Q: The target is a PBP domain-containing protein from Alteromonadaceae.

Target sequence: MIREVKRISKSGWLLGIALCCSVILPLRAQEVVSEVQVIVSDSINLDELSAAQLRRIFTMRQRQWPSGEPIKVYVLPNQDPLHQHFTKSQLSMFPYQLERLWNKLVYSGLSERPLEVYSQDQMLKAIGATPGAIGYLSKEIVLEGRGVKKLSVVKGDSHD

Starting minibinder: QSELERKYEEEFDRMYRMAKDEDEFERYLNRFFDRLLDEDYDDEIDEISAKLMKKYKRLWENQ

The two are predicted to dock like this:
């Protein structure tokens, strides 16, 4: 009969939690710090936007590029983690705020909802094939040779 | 700073002081942002909302 009660099982469980936390931390940090890049069709002659301009576009309040070309806004589904991260980090909005604003603008006849894609691969393909398109991807996605380019989002000093 | 921005920032600060924890503060914020969406959502409301969201994130990350 083993003299020691299964204290190893408790220690194993605590070690398992610590190991899971260690593995989770890199994965969670990668997911959380998996930065988002704003991408546009190569047809767009801009290299940067302000945060306020980005919000106007993604809230569907601005419908044309400065050239007059229609903006085609692409988004991932509301529950997609990349979409939620993009909305919070780049638009300074909760995802539910953005959804409710789109619904308000559509209901009042002032705008339309963005076009929805269901993966980052679909996002990349849609933007590369669509003049005037804008969307977002994780920064790890290679853009070269895909008919798209990155836009820089410039932080304005809107907050003194 | 506009009178409207000052009013909403003061309301934000009051909600932060009243909340007992982050979950209660987030519920207060949800109702507050719902009221902002009841306004005609223009550039002024958009900038105020974005400013207050950035303030929320700063407070969260420092807590």
């Amino acid at each position: 009969m083993i003299r020691e009660v299964k204290r190893i099982s408790k220690s194993g469980w605590l070690l398992g939690i610590a190991l899971c936390c260690s593995v989770i931390l890199p994965l969670r940090a990668q997911e959380v710090v998996s930065e988002v890049q704003v991408i546009v069709s190569d047809s767009i002659n801009l290299d940067e936007l302000s945060a306020a301009q980005l919000r106007r576009i993604f809230t569907m309040r601005q419908r044309q590029w400065p050239s007059g070309e229609p903006i085609k806004v692409y988004v991932l589904p509301n529950q997609d983690p990349l979409h939620q991260h993009f909305t919070k980090s780049q638009l300074s909005m909760f995802p539910y705020q953005l959804e409710r604003l789109w619904n308000k603008l559509v209901y009042s006849g002032l705008s339309e909802r963005p076009l929805e894609v269901y993966s980052q691969d679909q996002m990349l393909k849609a933007i590369g094939a669509t003049p005037g398109a804008i969307g977002y991807l994780s920064k790890e996605i290679v853009l070269e040779g895909r008919g798209v380019k990155k836009l820089s989002v410039v932080k304005g000093d809107s907050h003194d | 700073q506009s009178e409207l921005e000052r009013k909403y920032e003061e309301e934000f600060d009051r909600m932060y002081r009243m909340a007992k924890d982050e979950d209660e503060f987030e519920r207060y914020l949800n109702r507050f942002f719902d009221r902002l969406l009841d306004e005609d959502y223009d550039d002024e409301i958009d900038e105020i909302s974005a400013k207050l969201m950035k303030k929320y994130k700063r407070l969260w990350e420092n807590q």

Every structure and binding effect discussed here is a computational prediction rather than a measurement.

How does a candidate with the binder mutations Y41F and M53Y compare with the start?

A: Predicted binding is stronger, so it becomes the reference, the design that further mutations build on. F41 rests against target R61 and L101, as the tyrosine does. Y53 keeps methionine's contacts with target S92 and F94 and adds M93, although binder Y56 leaves F94. The broad ring may cover this loop better, but neither mutation is tested alone.

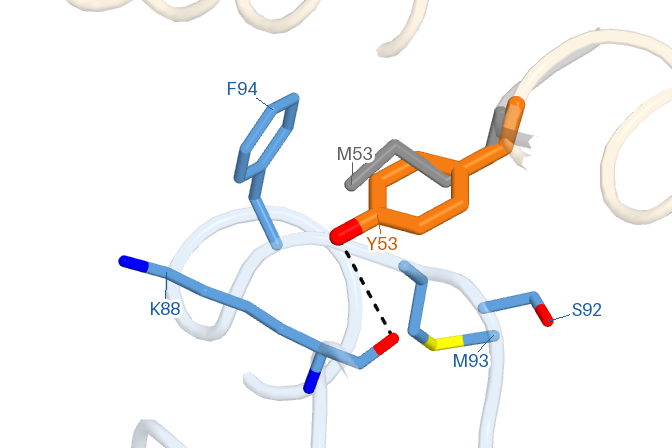
M53Y beside target K88, S92, M93 and F94, with the old side chain gray, the new one orange and target residues blue. The close-ups each come from a single predicted structure, whose polar contacts are dashed; the discussion ignores those that don't recur across predictions.

Q: What about adding E26D, L37Y, D42P and E47M?

A: This candidate underperforms badly in silico, and the reference stays. No reliable placement emerges, so any explanation rests on the old contacts. Methionine cannot replace E47's salt bridge to target R55, and tyrosine may be too bulky where L37 meets target R100 and L101.

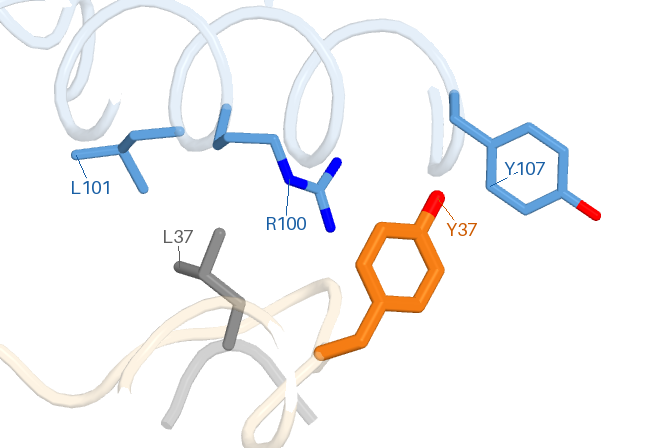
L37Y overlaid on the reference pose, near target R100, L101 and Y107.

Q: How do N30K, F33I, D46L and K54E fare?

A: They make a better predicted binder, and all four carry forward into the new reference. K30 adds contact with target F94 and has backbone hydrogen bonds with Y96 and Q97, while I33 stays against target Q97. L46 gives up aspartate's salt bridges to target R55 and R61 and lies along R55 and T59. K54E removes a positive charge near target R55 and gains a hydrogen bond to S92. Binder D38 also pairs with target R100. Less repulsion and a closer fit plausibly share the credit.

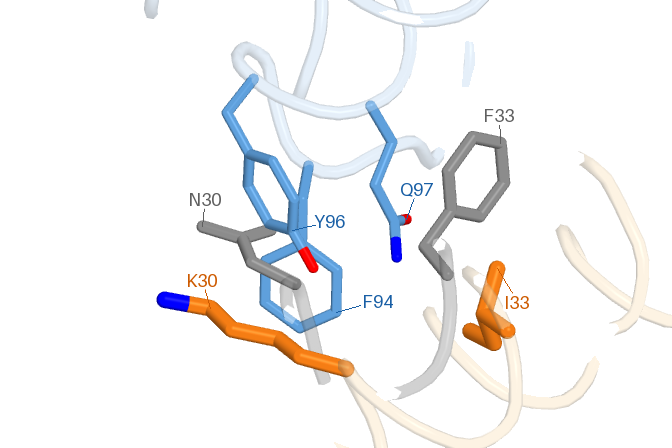
N30K and F33I with target F94, Y96 and Q97.

Q: What happens with A50S and Y53D?

A: Predicted binding is far weaker, so neither is kept, and the binder's position is uncertain. In the reference, Y53 spreads across target K88, S92, M93 and F94, a surface that a short, charged aspartate probably cannot cover. Serine also adds polarity where A50 meets target R55.

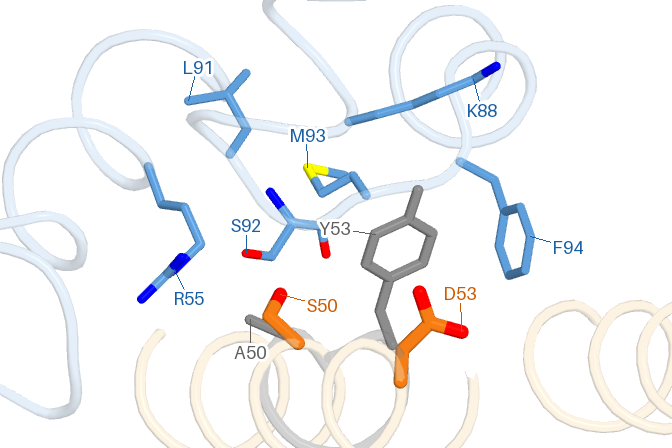
Y53D and A50S overlaid on the reference pose, near target R55, K88, S92, M93 and F94.

Q: And F41I, D42N, D43E and E47I?

A: The result is a much poorer predicted binder and is dropped. The binder moves, with I41 losing target R61 and touching L101, K104 and L105. I47 forfeits the salt bridge to target R55, although E43 now pairs with both R55 and R61. Binder E26 and K30 lose target F94, suggesting that changes around this loop unsettle helix 2 as well.

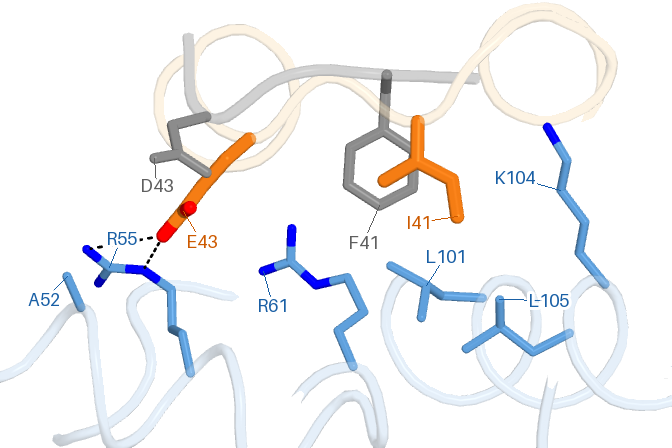
F41I and D43E near target R55, R61, L101, K104 and L105, with the reference overlaid on the new pose.

Q: What do E26H, K30I, D38N and E54G do?

A: They weaken predicted binding, and the reference stands. H26 and I30 still reach target F94, but neutral N38 loses the salt bridge to target R100, and glycine has no side chain to bond with target S92. Binder D34 also loses its hydrogen bond to target Q97. The thinner polar network may explain the decline.

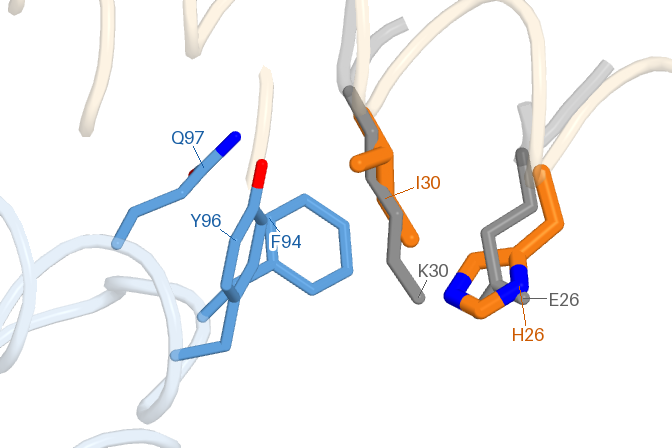
K30I and E26H with target F94, Y96 and Q97.

Q: Suppose the mutations are D38P, D42P, D43L and Y53F.

A: That candidate underperforms by a wide margin in silico and is set aside. F53 retains tyrosine's contacts, but P38 and L43 lose the salt bridges to target R100 and R61, respectively. The binder sits differently, and its K30 loses backbone hydrogen bonds with target Y96 and Q97. Proline may also strain the end of helix 2.

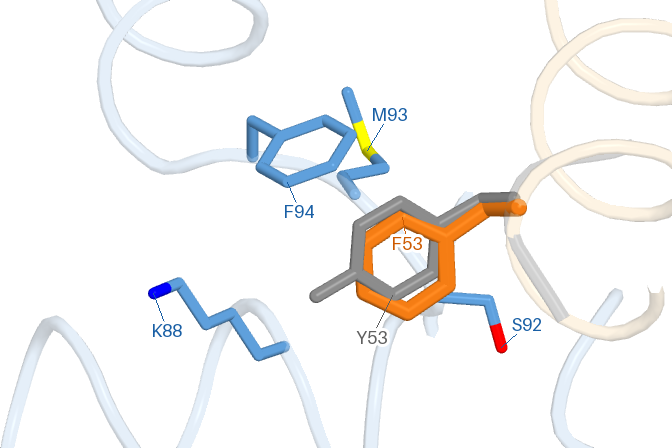
Y53F against target K88, S92, M93 and F94.

Q: Where do K30Y, I33E, S49N and K57Y lead?

A: To far weaker predicted binding, so none is retained. New interactions do form: Y30 and E33 engage target Y96 and R100, N49 bonds to target Q97, and Y57 meets target K88. However, the binder is repositioned, and its D34 loses hydrogen bonds to target Y96 and Q97. The new contacts may displace a more favorable arrangement.

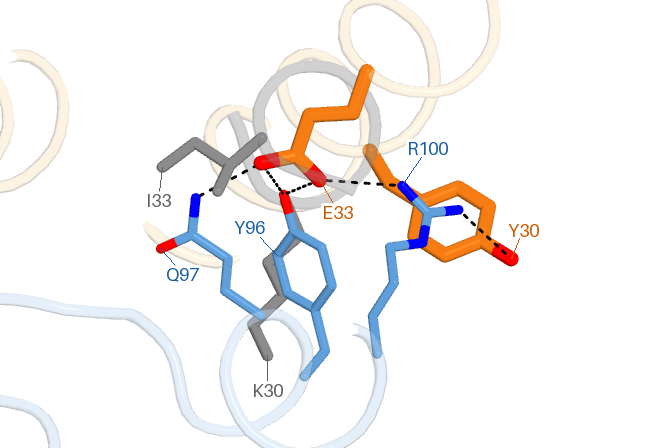
K30Y and I33E near target Y96, Q97 and R100, with the reference overlaid on the new pose.

Q: What about Q1M, Y28E, E39S and Y53F?

A: Predicted binding is about the same, and the reference is unchanged. Binder positions 1 and 28 make no lasting contact before or after. Despite some movement of the binder, S39 preserves the backbone hydrogen bond with target K104, and F53 covers the same patch as tyrosine. This suggests that the charge at 39 and the hydroxyl at 53 are dispensable.

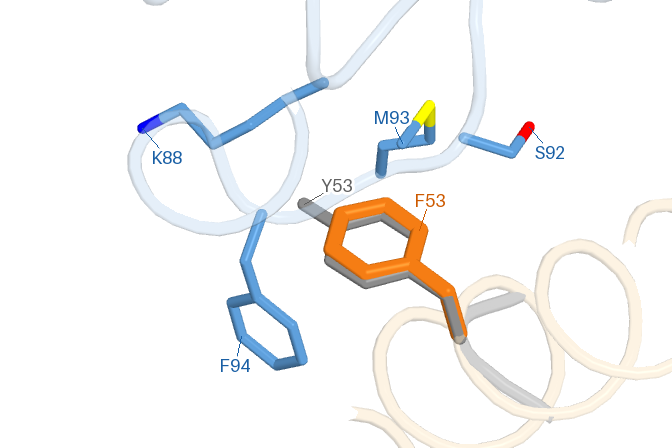
Y53F near target K88, S92, M93 and F94, with the reference overlaid on the new pose.

Q: How does a candidate with L29M, D42I, S49P and E54K do?

A: It is a far poorer predicted binder, with no dependable bound structure, and is discarded. Proline at 49 could disrupt helix 3, since it cannot donate a backbone hydrogen bond. E54K replaces the glutamate bonded to target S92 and may restore repulsion with R55. Whether M29 keeps leucine's contact with target F94 is unknown.

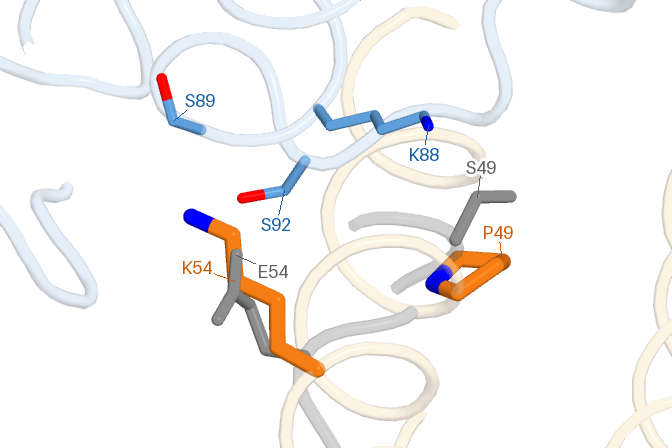
E54K and S49P overlaid on the reference pose, near target K88, S89 and S92.

Q: And L29Q, I33L, D34A and Y56L?

A: Predicted binding is much weaker, so the reference holds. Binder D34 hydrogen-bonds to target Y96 and Q97 and pairs with R100, whereas alanine only grazes them. In the altered pose Q29 also leaves target F94, though L33 and L56 touch it. Losing the aspartate's network is a likely cause, but it is not isolated.

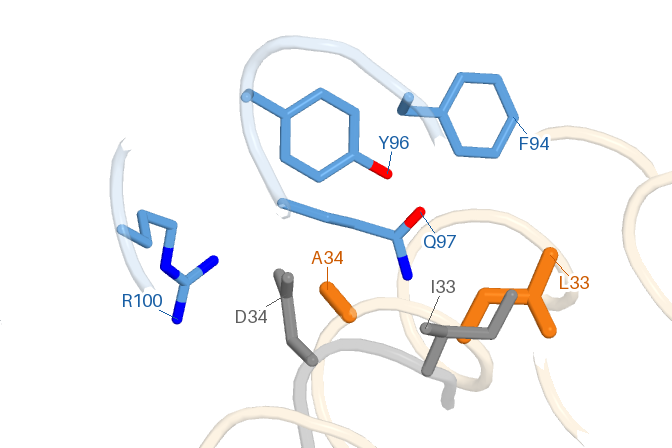
D34A and I33L with target F94, Y96, Q97 and R100.

Q: What comes of E39K and D43A?

A: The pair underperforms heavily in silico and is not adopted. A43 loses aspartate's contact with target R56 and its salt bridge to R61, while K39 loses the backbone hydrogen bond with target K104. Both mutations make the binder more positive, which probably suits this basic surface poorly.

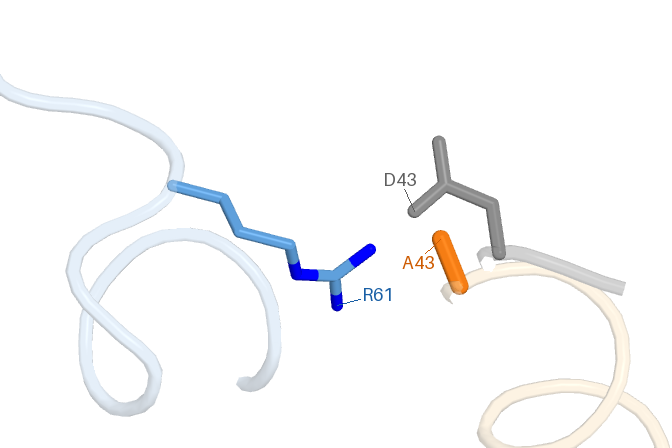
D43A near target R61, with the reference overlaid on the new pose.

Q: What if E39K comes with L37I, L46E and S49T?

A: This too is a much poorer predicted binder, and nothing carries forward. E46 gains a salt bridge to target R61 but loses leucine's contact with target T59, and I37 adds contacts with target Q97 and R100. Meanwhile K39 again loses the bond with target K104, and binder K30 and D34 lose theirs with Q97. The gains apparently fail to offset these losses.

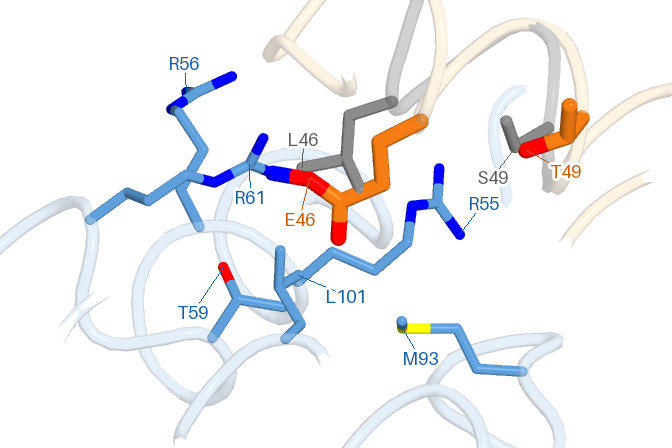
L46E and S49T with target R55, T59, R61 and M93.

Q: How about I33L, F41Y, K51R and E54Q?

A: The candidate performs about level with the reference in silico and does not replace it. L33 touches target F94 instead of Q97, Y41 keeps target R61 and L101, and position 51 stays off the interface. Q54 still hydrogen-bonds to target S92, so a neutral polar side chain seems adequate there.

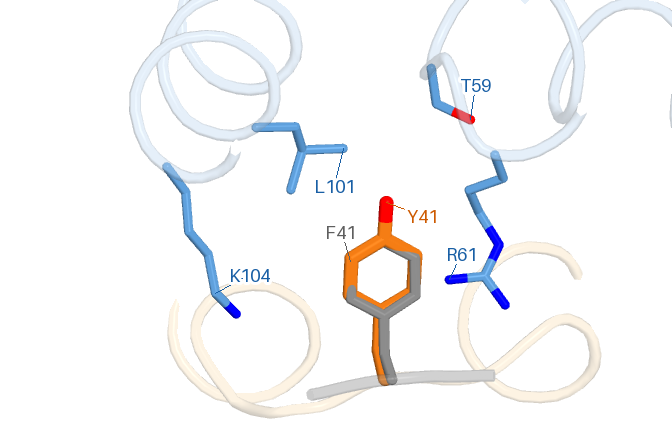
F41Y with target T59, R61, L101 and K104.

Q: What is the effect of L37E, D43W, A50S and Y53A?

A: Far weaker predicted binding, which leaves the reference in place. In a rearranged complex, W43 reaches across target T59, R61, L101 and L105 but cannot form a salt bridge, and S50 bonds to the backbone of target S92. E37 loses the backbone bond with target K104, and A53 gives up nearly all the ring's contacts. Added bulk elsewhere does not seem to compensate.

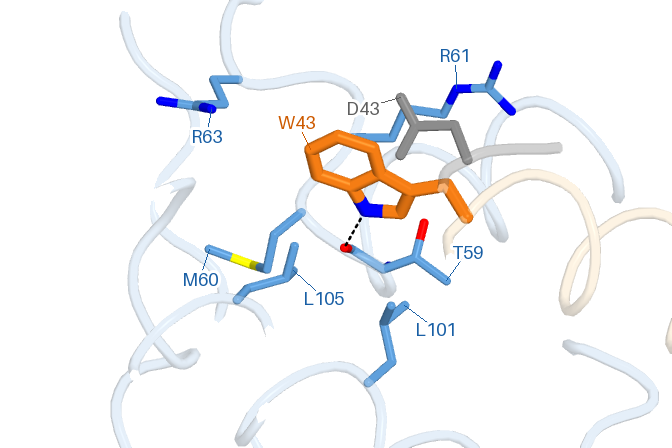
D43W near target T59, R61, L101 and L105, with the reference overlaid on the new pose.

Q: And D34Y with E54I?

A: They greatly underperform in silico and are dropped. The complex cannot be modelled with confidence, but both replace polar contacts. Tyrosine lacks the charge that pairs D34 with target R100, and isoleucine's side chain cannot make E54's hydrogen bond to target S92.

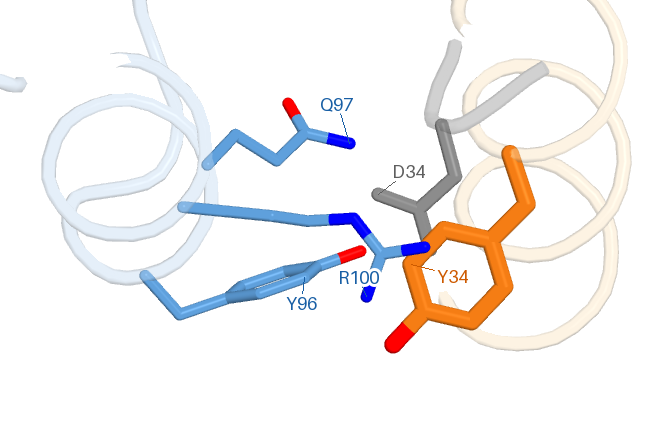
D34Y overlaid on the reference pose, near target Y96, Q97 and R100.

Q: What do K30L, L37S, E47Y and A50R give?

A: A far poorer predicted binder with no trustworthy placement, so the reference remains. E47Y removes a salt bridge to target R55, and A50R puts a large positive side chain beside that same arginine, where repulsion is plausible. The fate of the backbone bonds at binder positions 30 and 37 is unclear.

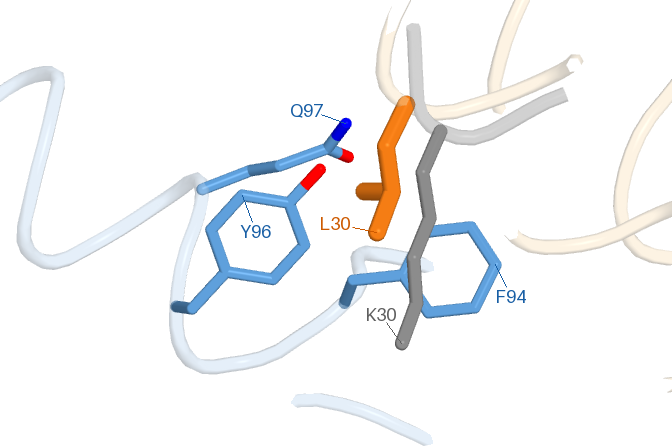
K30L overlaid on the reference pose, near target F94, Y96 and Q97.

Q: How do K30Q, I33F, F41Y and L46D compare?

A: Predicted binding is weaker, and they are not kept. Q30 touches target Y96 but loses F94 and the backbone hydrogen bonds, while F33 picks up F94. Y41 loses the backbone bond with target R61. D46 regains salt bridges to target R55 and R61 at the expense of T59, so extra charge pairs do not guarantee a gain.

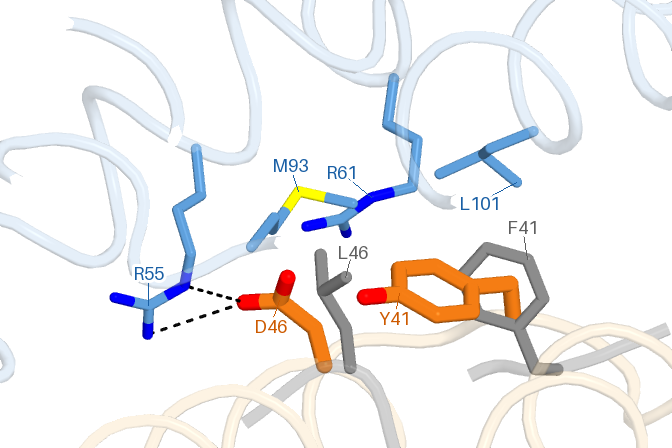
L46D and F41Y near target R55, R61, M93 and L101, with the reference overlaid on the new pose.

Q: Which design is best overall?

A: The third candidate, carrying N30K, F33I, Y41F, D46L, M53Y and K54E. It is a far better predicted binder than the start, and its interface is modelled with confidence.

Final sequence: QSELERKYEEEFDRMYRMAKDEDEFERYLKRFIDRLLDEDFDDEILEISAKLYEKYKRLWENQ

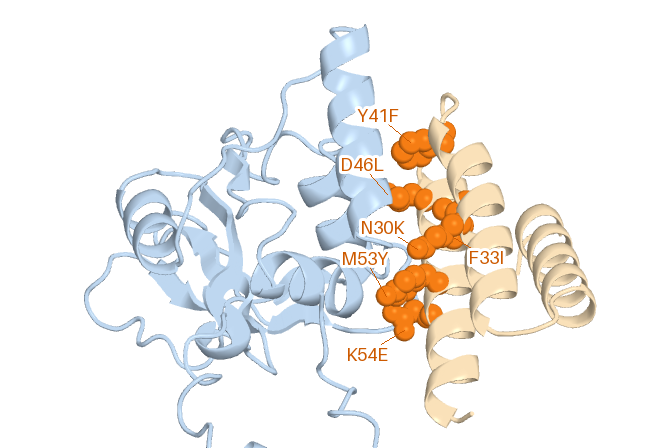
The final complex, with the target pale blue, the binder pale orange and side chains that differ from the start as orange spheres.

Q: What does this target want from a binder?

A: Because the mutations come in groups, each preference is an inference. The predictions favor acidic side chains facing the target's arginines: binder D34 and D38 at R100, D43 at R61, and E47 at R55. D34 also ties in target Y96 and Q97.

They favor an aromatic ring, tyrosine or phenylalanine, at binder 53 over target S92, M93 and F94, and at binder 41 against target R61 and L101. Around these, the preferred binder has lysine at 30 beside target F94 and Y96, aliphatic residues at 29, 33, 37 and 46, a small alanine at 50, and glutamate or glutamine at 54 to bond with target S92.

The predictions disfavor positive charge at binder 39, 50 or 54, small residues at 53, prolines in the contacting helices, and new contacts gained at the cost of the hydrogen bonds around target Y96 and Q97.